# Substitutions in an antibody Fv against a polymerase beta nucleotidyltransferase domain-containing protein

Target, from Bacteria candidate phyla: MNKKELDLIKDIINNYIDNSKNKAFIFGSQATGKISRSSDIDIAIEGPKLDPQIYFEIKNALEESDIPYTTDLVEFRNVTNSFQKIAKKKTIPINY

Starting Fv, with heavy and light chains each numbered sequentially: VH: QVQLVQSGAEVKKPGESVKVSCKASGYDFTKYFQHWVRQAPGQGLEWMGWILAAEGITQYNEKFKGRVTITADKSTSTAYMELSSLRSEDTAVYYCARLSFLSNYWGQGTTVTVSS VL: DIQMTQSPSSLSASVGDRVTITCKASQNIRRWPAWYQQKPGKAPKLLISSASRLQSGVPSRFSGSGSGTDFTLTISSLQPEDFATYFCQQRVFSNNTFGQGTKVEIK

Predicted starting complex, target first:
Amino acid sequence: MNKKELDLIKDIINNYIDNSKNKAFIFGSQATGKISRSSDIDIAIEGPKLDPQIYFEIKNALEESDIPYTTDLVEFRNVTNSFQKIAKKKTIPINY
Amino acid sequence: QVQLVQSGAEVKKPGESVKVSCKASGYDFTKYFQHWVRQAPGQGLEWMGWILAAEGITQYNEKFKGRVTITADKSTSTAYMELSSLRSEDTAVYYCARLSFLSNYWGQGTTVTVSS
Amino acid sequence: DIQMTQSPSSLSASVGDRVTITCKASQNIRRWPAWYQQKPGKAPKLLISSASRLQSGVPSRFSGSGSGTDFTLTISSLQPEDFATYFCQQRVFSNNTFGQGTKVEIK
Repeated sequence: MNKKELDLIKDIINNYIDNSKNKAFIFGSQATGKISRSSDIDIAIEGPKLDPQIYFEIKNALEESDIPYTTDLVEFRNVTNSFQKIAKKKTIPINY
Repeated sequence: QVQLVQSGAEVKKPGESVKVSCKASGYDFTKYFQHWVRQAPGQGLEWMGWILAAEGITQYNEKFKGRVTITADKSTSTAYMELSSLRSEDTAVYYCARLSFLSNYWGQGTTVTVSS
Repeated sequence: DIQMTQSPSSLSASVGDRVTITCKASQNIRRWPAWYQQKPGKAPKLLISSASRLQSGVPSRFSGSGSGTDFTLTISSLQPEDFATYFCQQRVFSNNTFGQGTKVEIK
């Protein structure tokens, strides 16, 4: 993704996410730099479960954007520790 | 393309109820917040509530003291707003809207007139 | 509940003037307010989706700023098509509330 797309993702996340409670970062192919046209943008949310209202507001904003990649919003409380260790090897911070 | 089409104008007497419909097309209706906003003649915008059909949740403006009910029919992609115990001050244009971070779409408005 | 208080309630200005409209939240809000323009007989039009993010097709003379409780919409050089009513809206807490509006009239 380019800088304009990244800045938009940061604007969306910072509008909805309380950074004293949740941390957000990009992981996967967009963080490692092995990008194809079919690559997803994988966004991790760490910390307490998001209010469903907040979750859907973020998902909807990402879907409305002109970002040419599919965006996935992943709450890390719902994934295995081994997945987290792999994902955290290379990340792009959003709200820290 | 996103469209919101509302039901036609209504004339009501005090004490009656009104139910306004809003049919959505061009998007997955269930995943977006369907808002209701009214505007009395010469007045500002007043938020009434929203529904998120995918989660079966609603939120209401407490000013209406339980007089408003917002529902959705997923099979027809239609949201409804019912306002009961109507008063003359409820005379307004009622809008349904999809309001989100990057975009908004508004229905054409439904005029509800409450007169004795 | 969060109250959104706009000022002024109305103003008169000439084409070319710099116009400033303020919106004050009754407590600190996490989500930046949206700003809307409304002309008579029409539904509101979204101008700014966060304090500084302009919607596509909105002229660059419109800008938003602010944080915490104090937010501002600025029109740097008023044009004839800008005579309208402007609303702020917060969408963060249990009530999604609009400011009461600011009517911008020709002087």

All structures and binding effects here are computer predictions, not measurements.

## Heavy p.Glu55Arg + p.Phe101Ala

How does predicted affinity change with this pair?

It falls sharply, so the starting design remains the parent sequence, the best so far. In CDR-H3, heavy Phe101 lies against target Asp11, Ile12, Asn15, Tyr16 and Ala61, whereas alanine reaches only Tyr16. Heavy Arg55 in CDR-H2 keeps glutamate's packing on target Pro52 and Phe56, making the lost ring the likelier cause.

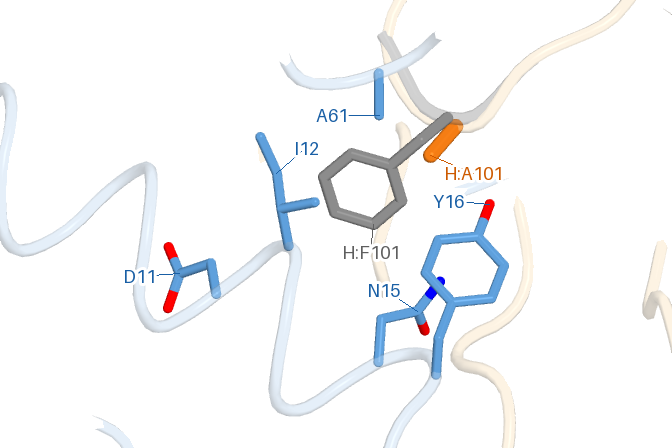
Heavy p.Phe101Ala beside target Asp11, Ile12, Asn15, Tyr16 and Ala61, with the old side chain gray, the new one orange and target residues blue. The close-ups each come from a single predicted structure, whose polar contacts are dashed; the discussion ignores those that don't recur across predictions.

## Heavy p.Leu102Asn + light p.Val92Phe

Would these substitutions be expected to raise or lower binding?

Lower it, most likely. Heavy Leu102 in CDR-H3 packs against target Leu8, Glu64 and Ser65. Asparagine gains a backbone hydrogen bond with Glu64 but leaves the other two, perhaps being too polar for this spot. Light Phe92 in CDR-L3 newly touches target Tyr16, without rescuing the pair.

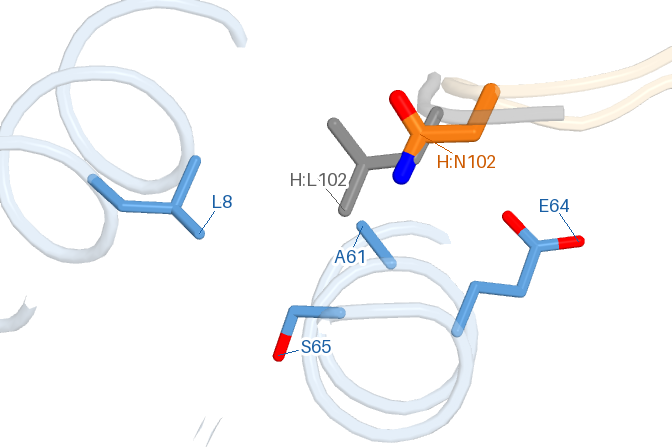
Heavy p.Leu102Asn with target Leu8, Ala61, Glu64 and Ser65.

## Heavy p.Glu55Phe + p.Phe101Tyr

Up, down or flat: where does predicted binding go?

Down. Heavy Tyr101 keeps the ring's contacts and adds a hydrogen bond to target Asp11, but heavy Phe55 loses target Pro52. Heavy Leu102 and light Arg53 also slip off target Leu8, and these losses may outweigh the new bond.

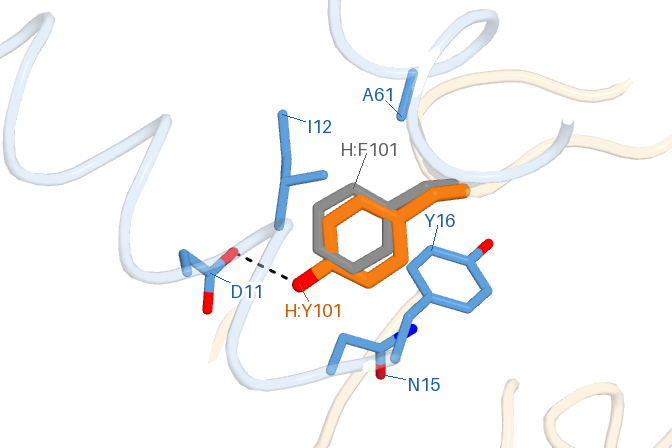
Heavy p.Phe101Tyr among target Asp11, Ile12, Asn15, Tyr16 and Ala61.

## Heavy p.Tyr32Ser + p.Leu52Phe + light p.Arg53Ser

What happens to predicted affinity in this round?

It drops steeply. Heavy Tyr32 in CDR-H1 rests on target Asn60 and Glu64, while serine only grazes Asn60. In CDR-L2, light Ser53 gives up arginine's salt bridge to target Asp11 and its packing on Leu8. Heavy Phe52 in CDR-H2 still meets target Phe56, so suspicion falls on the short serines.

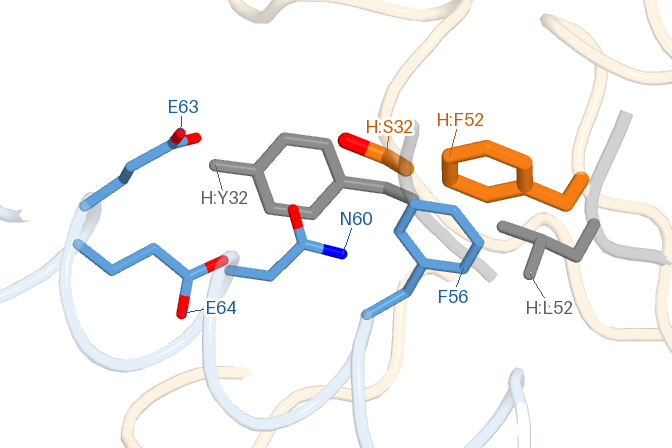
Heavy p.Tyr32Ser + p.Leu52Phe near target Phe56, Asn60, Glu63 and Glu64.

## Heavy p.Phe33Pro + light p.Arg30Lys + p.Trp32Ser

Should this combination raise or lower modelled binding?

Lower it, and by a lot. In CDR-H1, heavy Phe33 covers target Gln53, Phe56 and Glu57; proline merely brushes Glu57 and Asn60 and may strain the loop. In CDR-L1, light Lys30 trades target Ile17 and Asp18 for a hydrogen bond to Asn19, and light Ser32 lacks tryptophan's backbone bond with target Asn15.

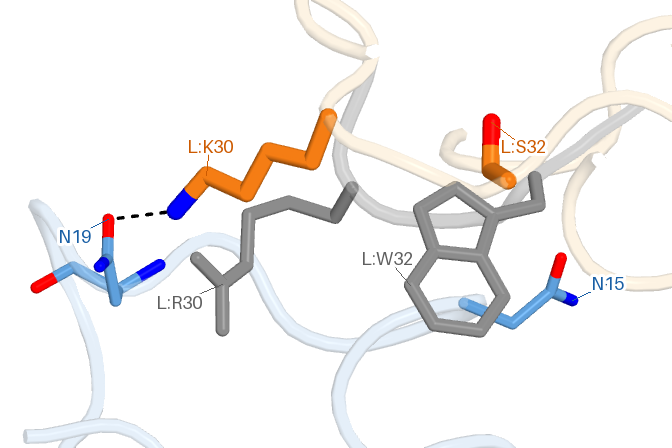
Light p.Arg30Lys + p.Trp32Ser near target Asn15 and Asn19, with the old binder laid onto the new pose.

## Heavy p.Leu102Gln + light p.Arg30Asn

Is predicted binding up, down or flat?

Down. Heavy Gln102 exchanges leucine's packing for a hydrogen bond to target Tyr16, and light Asn30 bonds to target Asp18 instead of the Ile17 backbone. The Fv shifts, and although new polar contacts form, heavy Arg98 and Ser100 both release target Glu64, plausibly a costly trade.

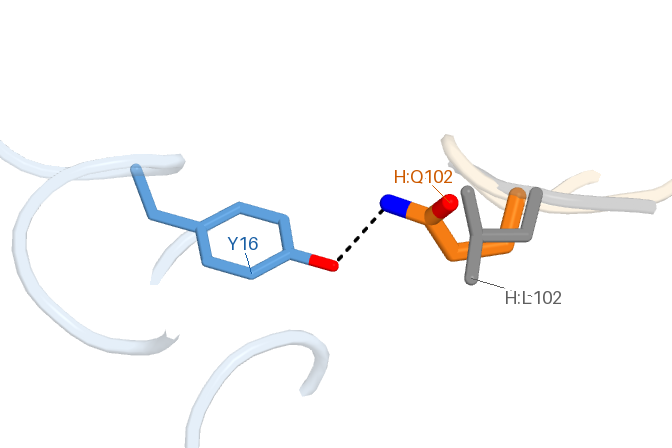
Heavy p.Leu102Gln beside target Tyr16, with the old binder laid onto the new pose.

## Heavy p.Arg98Asn + p.Ser103Leu

How does predicted affinity respond to these CDR-H3 substitutions?

It falls a long way. In the parent sequence, heavy Arg98 forms a salt bridge with target Glu64 and heavy Ser103 hydrogen-bonds to it. Asparagine has no charge and leucine no hydroxyl, which probably leaves that carboxylate poorly partnered. The variant cannot be placed reliably on the target.

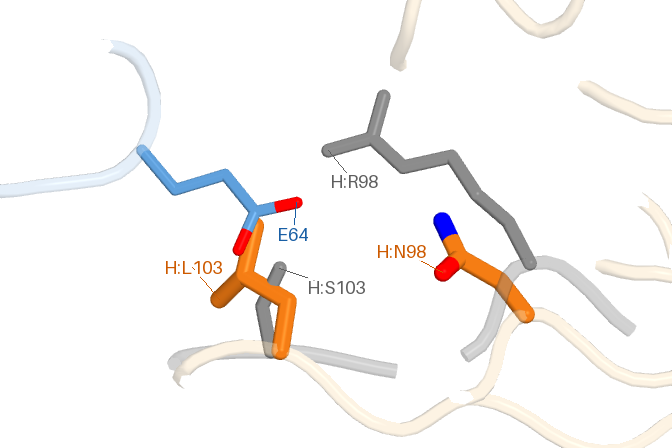
Heavy p.Arg98Asn + p.Ser103Leu around target Glu64.

## Heavy p.Phe101Gly + p.Leu102Thr + light p.Arg31Tyr

Compared with the parent sequence, is binding expected to rise or fall?

Fall, heavily, with no dependable bound structure. Glycine and threonine strip much of the hydrophobic bulk from CDR-H3, a likely cause. Light Arg31 in CDR-L1, which lies against target Asn15 and Tyr16, is replaced too, so the blame cannot be divided.

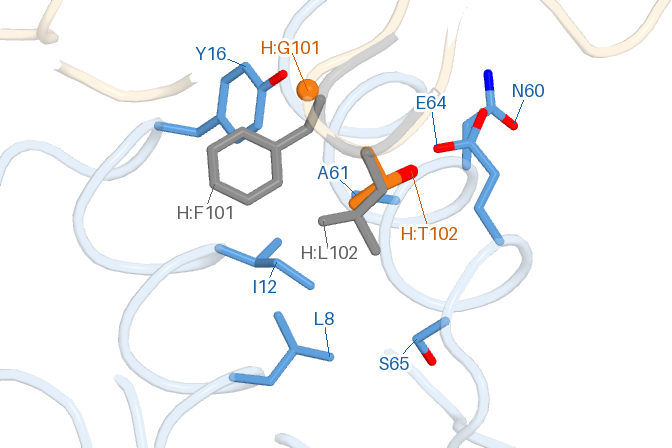
Heavy p.Phe101Gly + p.Leu102Thr laid onto the earlier pose, near target Leu8, Ile12, Tyr16, Asn60, Ala61, Glu64 and Ser65.

## Heavy p.Tyr32Asp + p.Leu52Gln

Up, down or flat for modelled binding?

Far down, and the binding mode is uncertain. Heavy Asp32 would bring negative charge close to target Glu63 and Glu64, inviting repulsion. Heavy Gln52 would put a polar amide where leucine meets the ring of target Phe56.

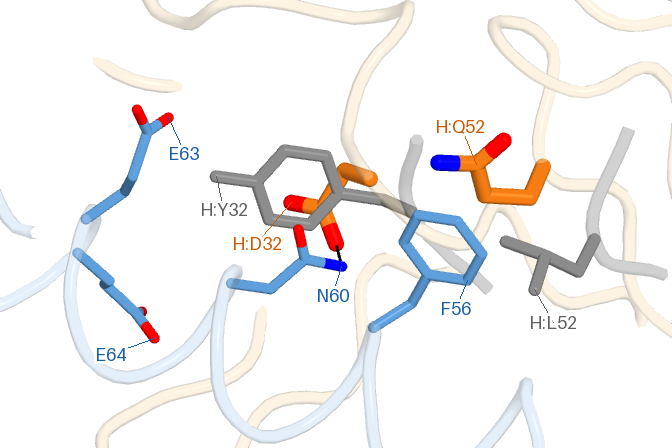
Heavy p.Tyr32Asp + p.Leu52Gln near target Phe56, Asn60, Glu63 and Glu64.

## Heavy p.Ser100Ile + p.Leu102Val + p.Ser103Val

What does this set do to predicted affinity?

It cuts it sharply, and no trustworthy complex emerges. Both heavy serines hydrogen-bond to target Glu64, which isoleucine and valine side chains cannot do. Heavy Val102 also has less reach than leucine. Surrounding a charge with nonpolar groups is a plausible penalty.

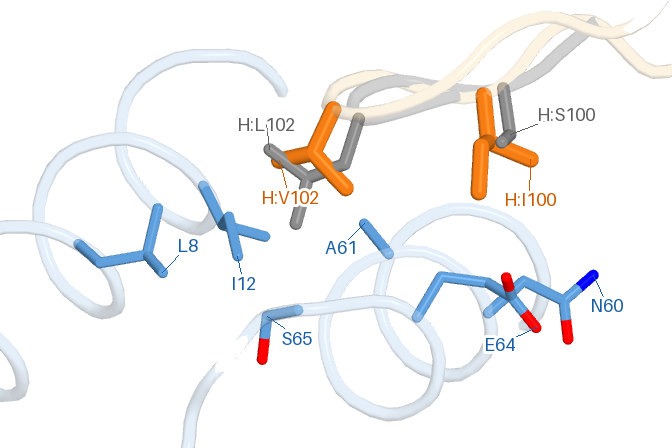
Heavy p.Ser100Ile + p.Leu102Val with target Leu8, Ile12, Asn60, Ala61, Glu64 and Ser65.

## Heavy p.Leu52Pro + light p.Arg53Leu

Would this pair be expected to strengthen or weaken binding?

Weaken it greatly, leaving the docking in doubt. Light Leu53 cannot reproduce arginine's salt bridge to target Asp11, and heavy Pro52 may distort CDR-H2 where it meets target Phe56. Either could be responsible.

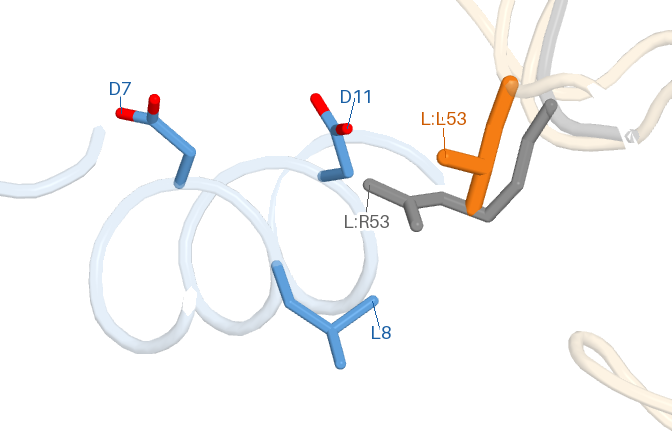
Light p.Arg53Leu beside target Asp7, Leu8 and Asp11.

## Heavy p.Tyr32Ala + p.Ala54Arg

Does predicted binding go up, go down or stay flat?

Down. Heavy Ala32 loses target Glu64 and hardly reaches Asn60. Heavy Arg54 in CDR-H2 only skims target Phe56 and Glu63, apparently too little to compensate. Heavy Phe101 and Leu102 also lose target Ala61 and Leu8, respectively.

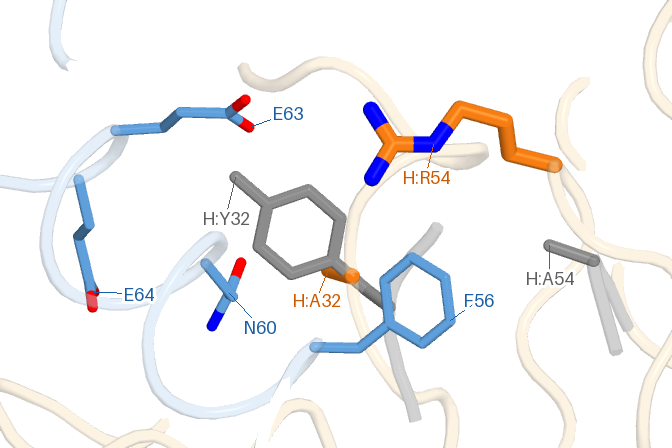
Heavy p.Tyr32Ala + p.Ala54Arg near target Phe56, Asn60, Glu63 and Glu64.

## Heavy p.Phe101Tyr + p.Leu102Val

Which way does predicted affinity move?

It falls steeply. The Fv shifts, and heavy Tyr101 keeps most of phenylalanine's packing but loses target Ala61. Heavy Val102 makes only glancing contact with target Ile12, Ala61 and Glu64, suggesting that being hydrophobic is not enough without leucine's shape.

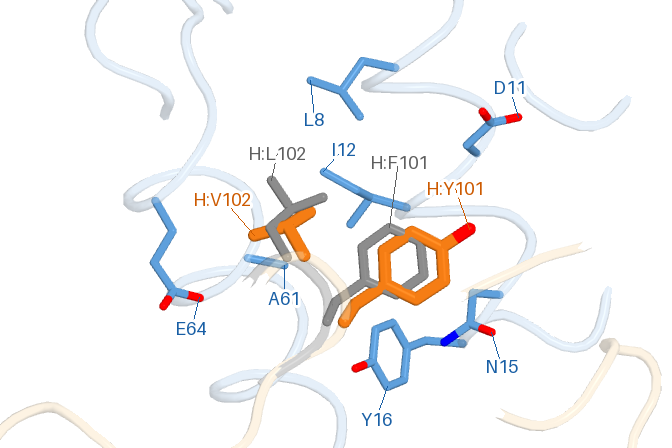
Heavy p.Phe101Tyr + p.Leu102Val among target Leu8, Asp11, Ile12, Asn15, Tyr16, Ala61 and Glu64.

## Heavy p.Arg98Asn + light p.Arg31Lys

Are these substitutions likely to raise or lower modelled binding?

Lower it severely, with no credible bound arrangement. Light Lys31 preserves charge, though not arginine's flat tip, near target Asn15 and Tyr16. Heavy Asn98 again forfeits the salt bridge to target Glu64. Both variants carrying it fare badly, which implicates it without isolating it.

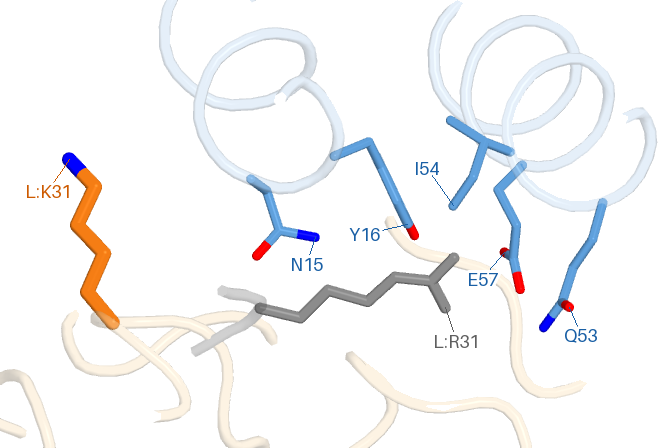
Light p.Arg31Lys laid onto the earlier pose, with target Asn15, Tyr16, Gln53, Ile54 and Glu57.

## Heavy p.Tyr32Arg + p.Ser100Val

Up, down or flat: what is the prediction for binding?

Far down. Heavy Arg32 keeps the packing on target Asn60 and adds salt bridges to Glu63 and Glu64. Heavy Val100, however, presses against Glu64 where serine offered a hydrogen bond, and that seems the likelier liability.

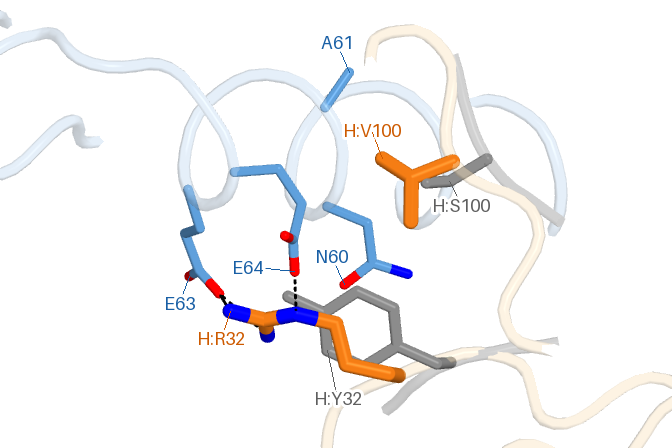
Heavy p.Tyr32Arg + p.Ser100Val near target Asn60, Ala61, Glu63 and Glu64.

## Heavy p.Tyr32Arg + light p.Phe93Tyr

How does predicted affinity change here?

It rises, and this variant becomes the parent sequence. Heavy Arg32 again pairs with target Glu63 and Glu64 and also hydrogen-bonds to Asn60, this time with heavy Ser100 intact. Light position 93 in CDR-L3 has no lasting target contact before or after. Charge complementarity is therefore the probable benefit, though neither substitution is tested alone. The gain comes despite lost contacts with target Leu8, Asn15 and Ala61.

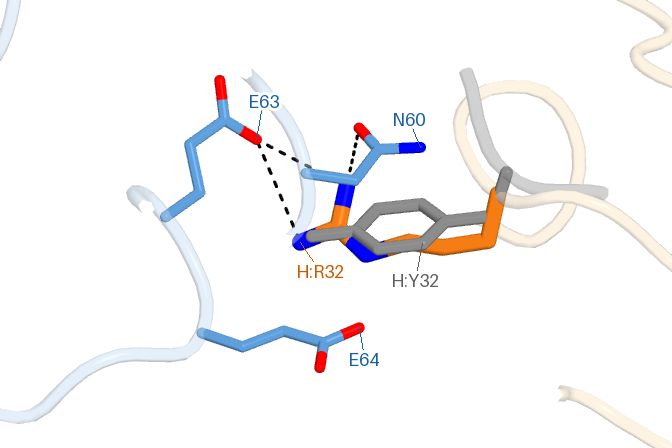
Heavy p.Tyr32Arg beside target Asn60, Glu63 and Glu64.

## Heavy p.Phe33Leu + light p.Arg30Lys + p.Trp32Phe

Relative to the parent sequence, should expected binding be higher or lower?

Higher, and these substitutions are kept as well. Heavy Leu33 retains only target Glu57. Light Lys30 loses arginine's salt bridge to target Asp18, and light Phe32 gives up a faint contact with target Asn15. These changes do not explain the gain. Neighbors may settle better, since heavy Lys31, Arg32 and Leu52 gain packing on target Phe56, Glu64 and Gln53, respectively, although Arg32 loses its hydrogen bond to Asn60.

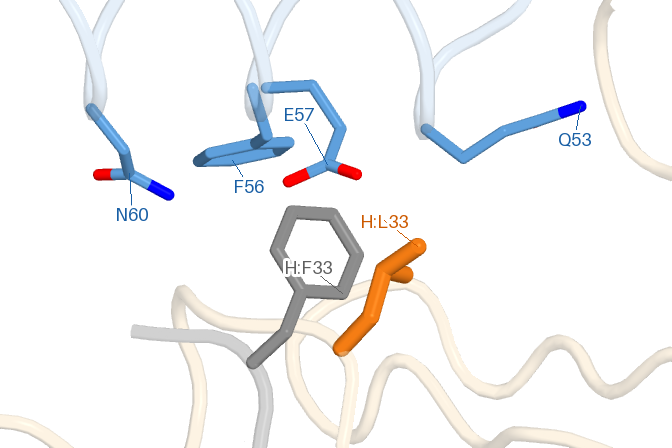
Heavy p.Phe33Leu with target Gln53, Phe56, Glu57 and Asn60.

## Heavy p.Tyr32Arg + p.Phe33Leu + light p.Arg30Lys + p.Trp32Phe + p.Phe93Tyr

Which design is best overall?

This one, with a confidently modelled interface and predicted binding far above the start: VH: QVQLVQSGAEVKKPGESVKVSCKASGYDFTKRLQHWVRQAPGQGLEWMGWILAAEGITQYNEKFKGRVTITADKSTSTAYMELSSLRSEDTAVYYCARLSFLSNYWGQGTTVTVSS VL: DIQMTQSPSSLSASVGDRVTITCKASQNIKRFPAWYQQKPGKAPKLLISSASRLQSGVPSRFSGSGSGTDFTLTISSLQPEDFATYFCQQRVYSNNTFGQGTKVEIK

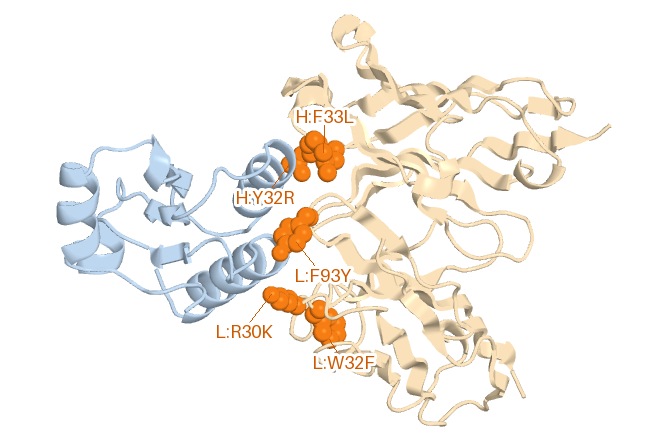
The final complex, with the target pale blue, the binder pale orange and side chains that differ from the start as orange spheres.

What does this target want from a binder?

The predictions favor positive charge and hydrogen-bond donors around target Glu64: arginine at heavy 32 and 98, and serine at heavy 100 and 103. They favor phenylalanine at heavy 101, against target Asp11, Ile12, Asn15 and Tyr16, with leucine beside it at heavy 102. Light Arg53 supplies the countercharge for target Asp11, and heavy Leu52 gives target Phe56 a nonpolar partner. In the final model, light Arg31 also hydrogen-bonds to the target backbone at Asn15 and Ile17, and light Tyr93 to target Asp18.

The predictions disfavor small or acidic residues at heavy 32, nonpolar replacements for the serines, smaller or polar residues at heavy 101 and 102, and removing the charge at heavy 98 or light 53. Because every round combines substitutions, these single-position preferences remain inferences.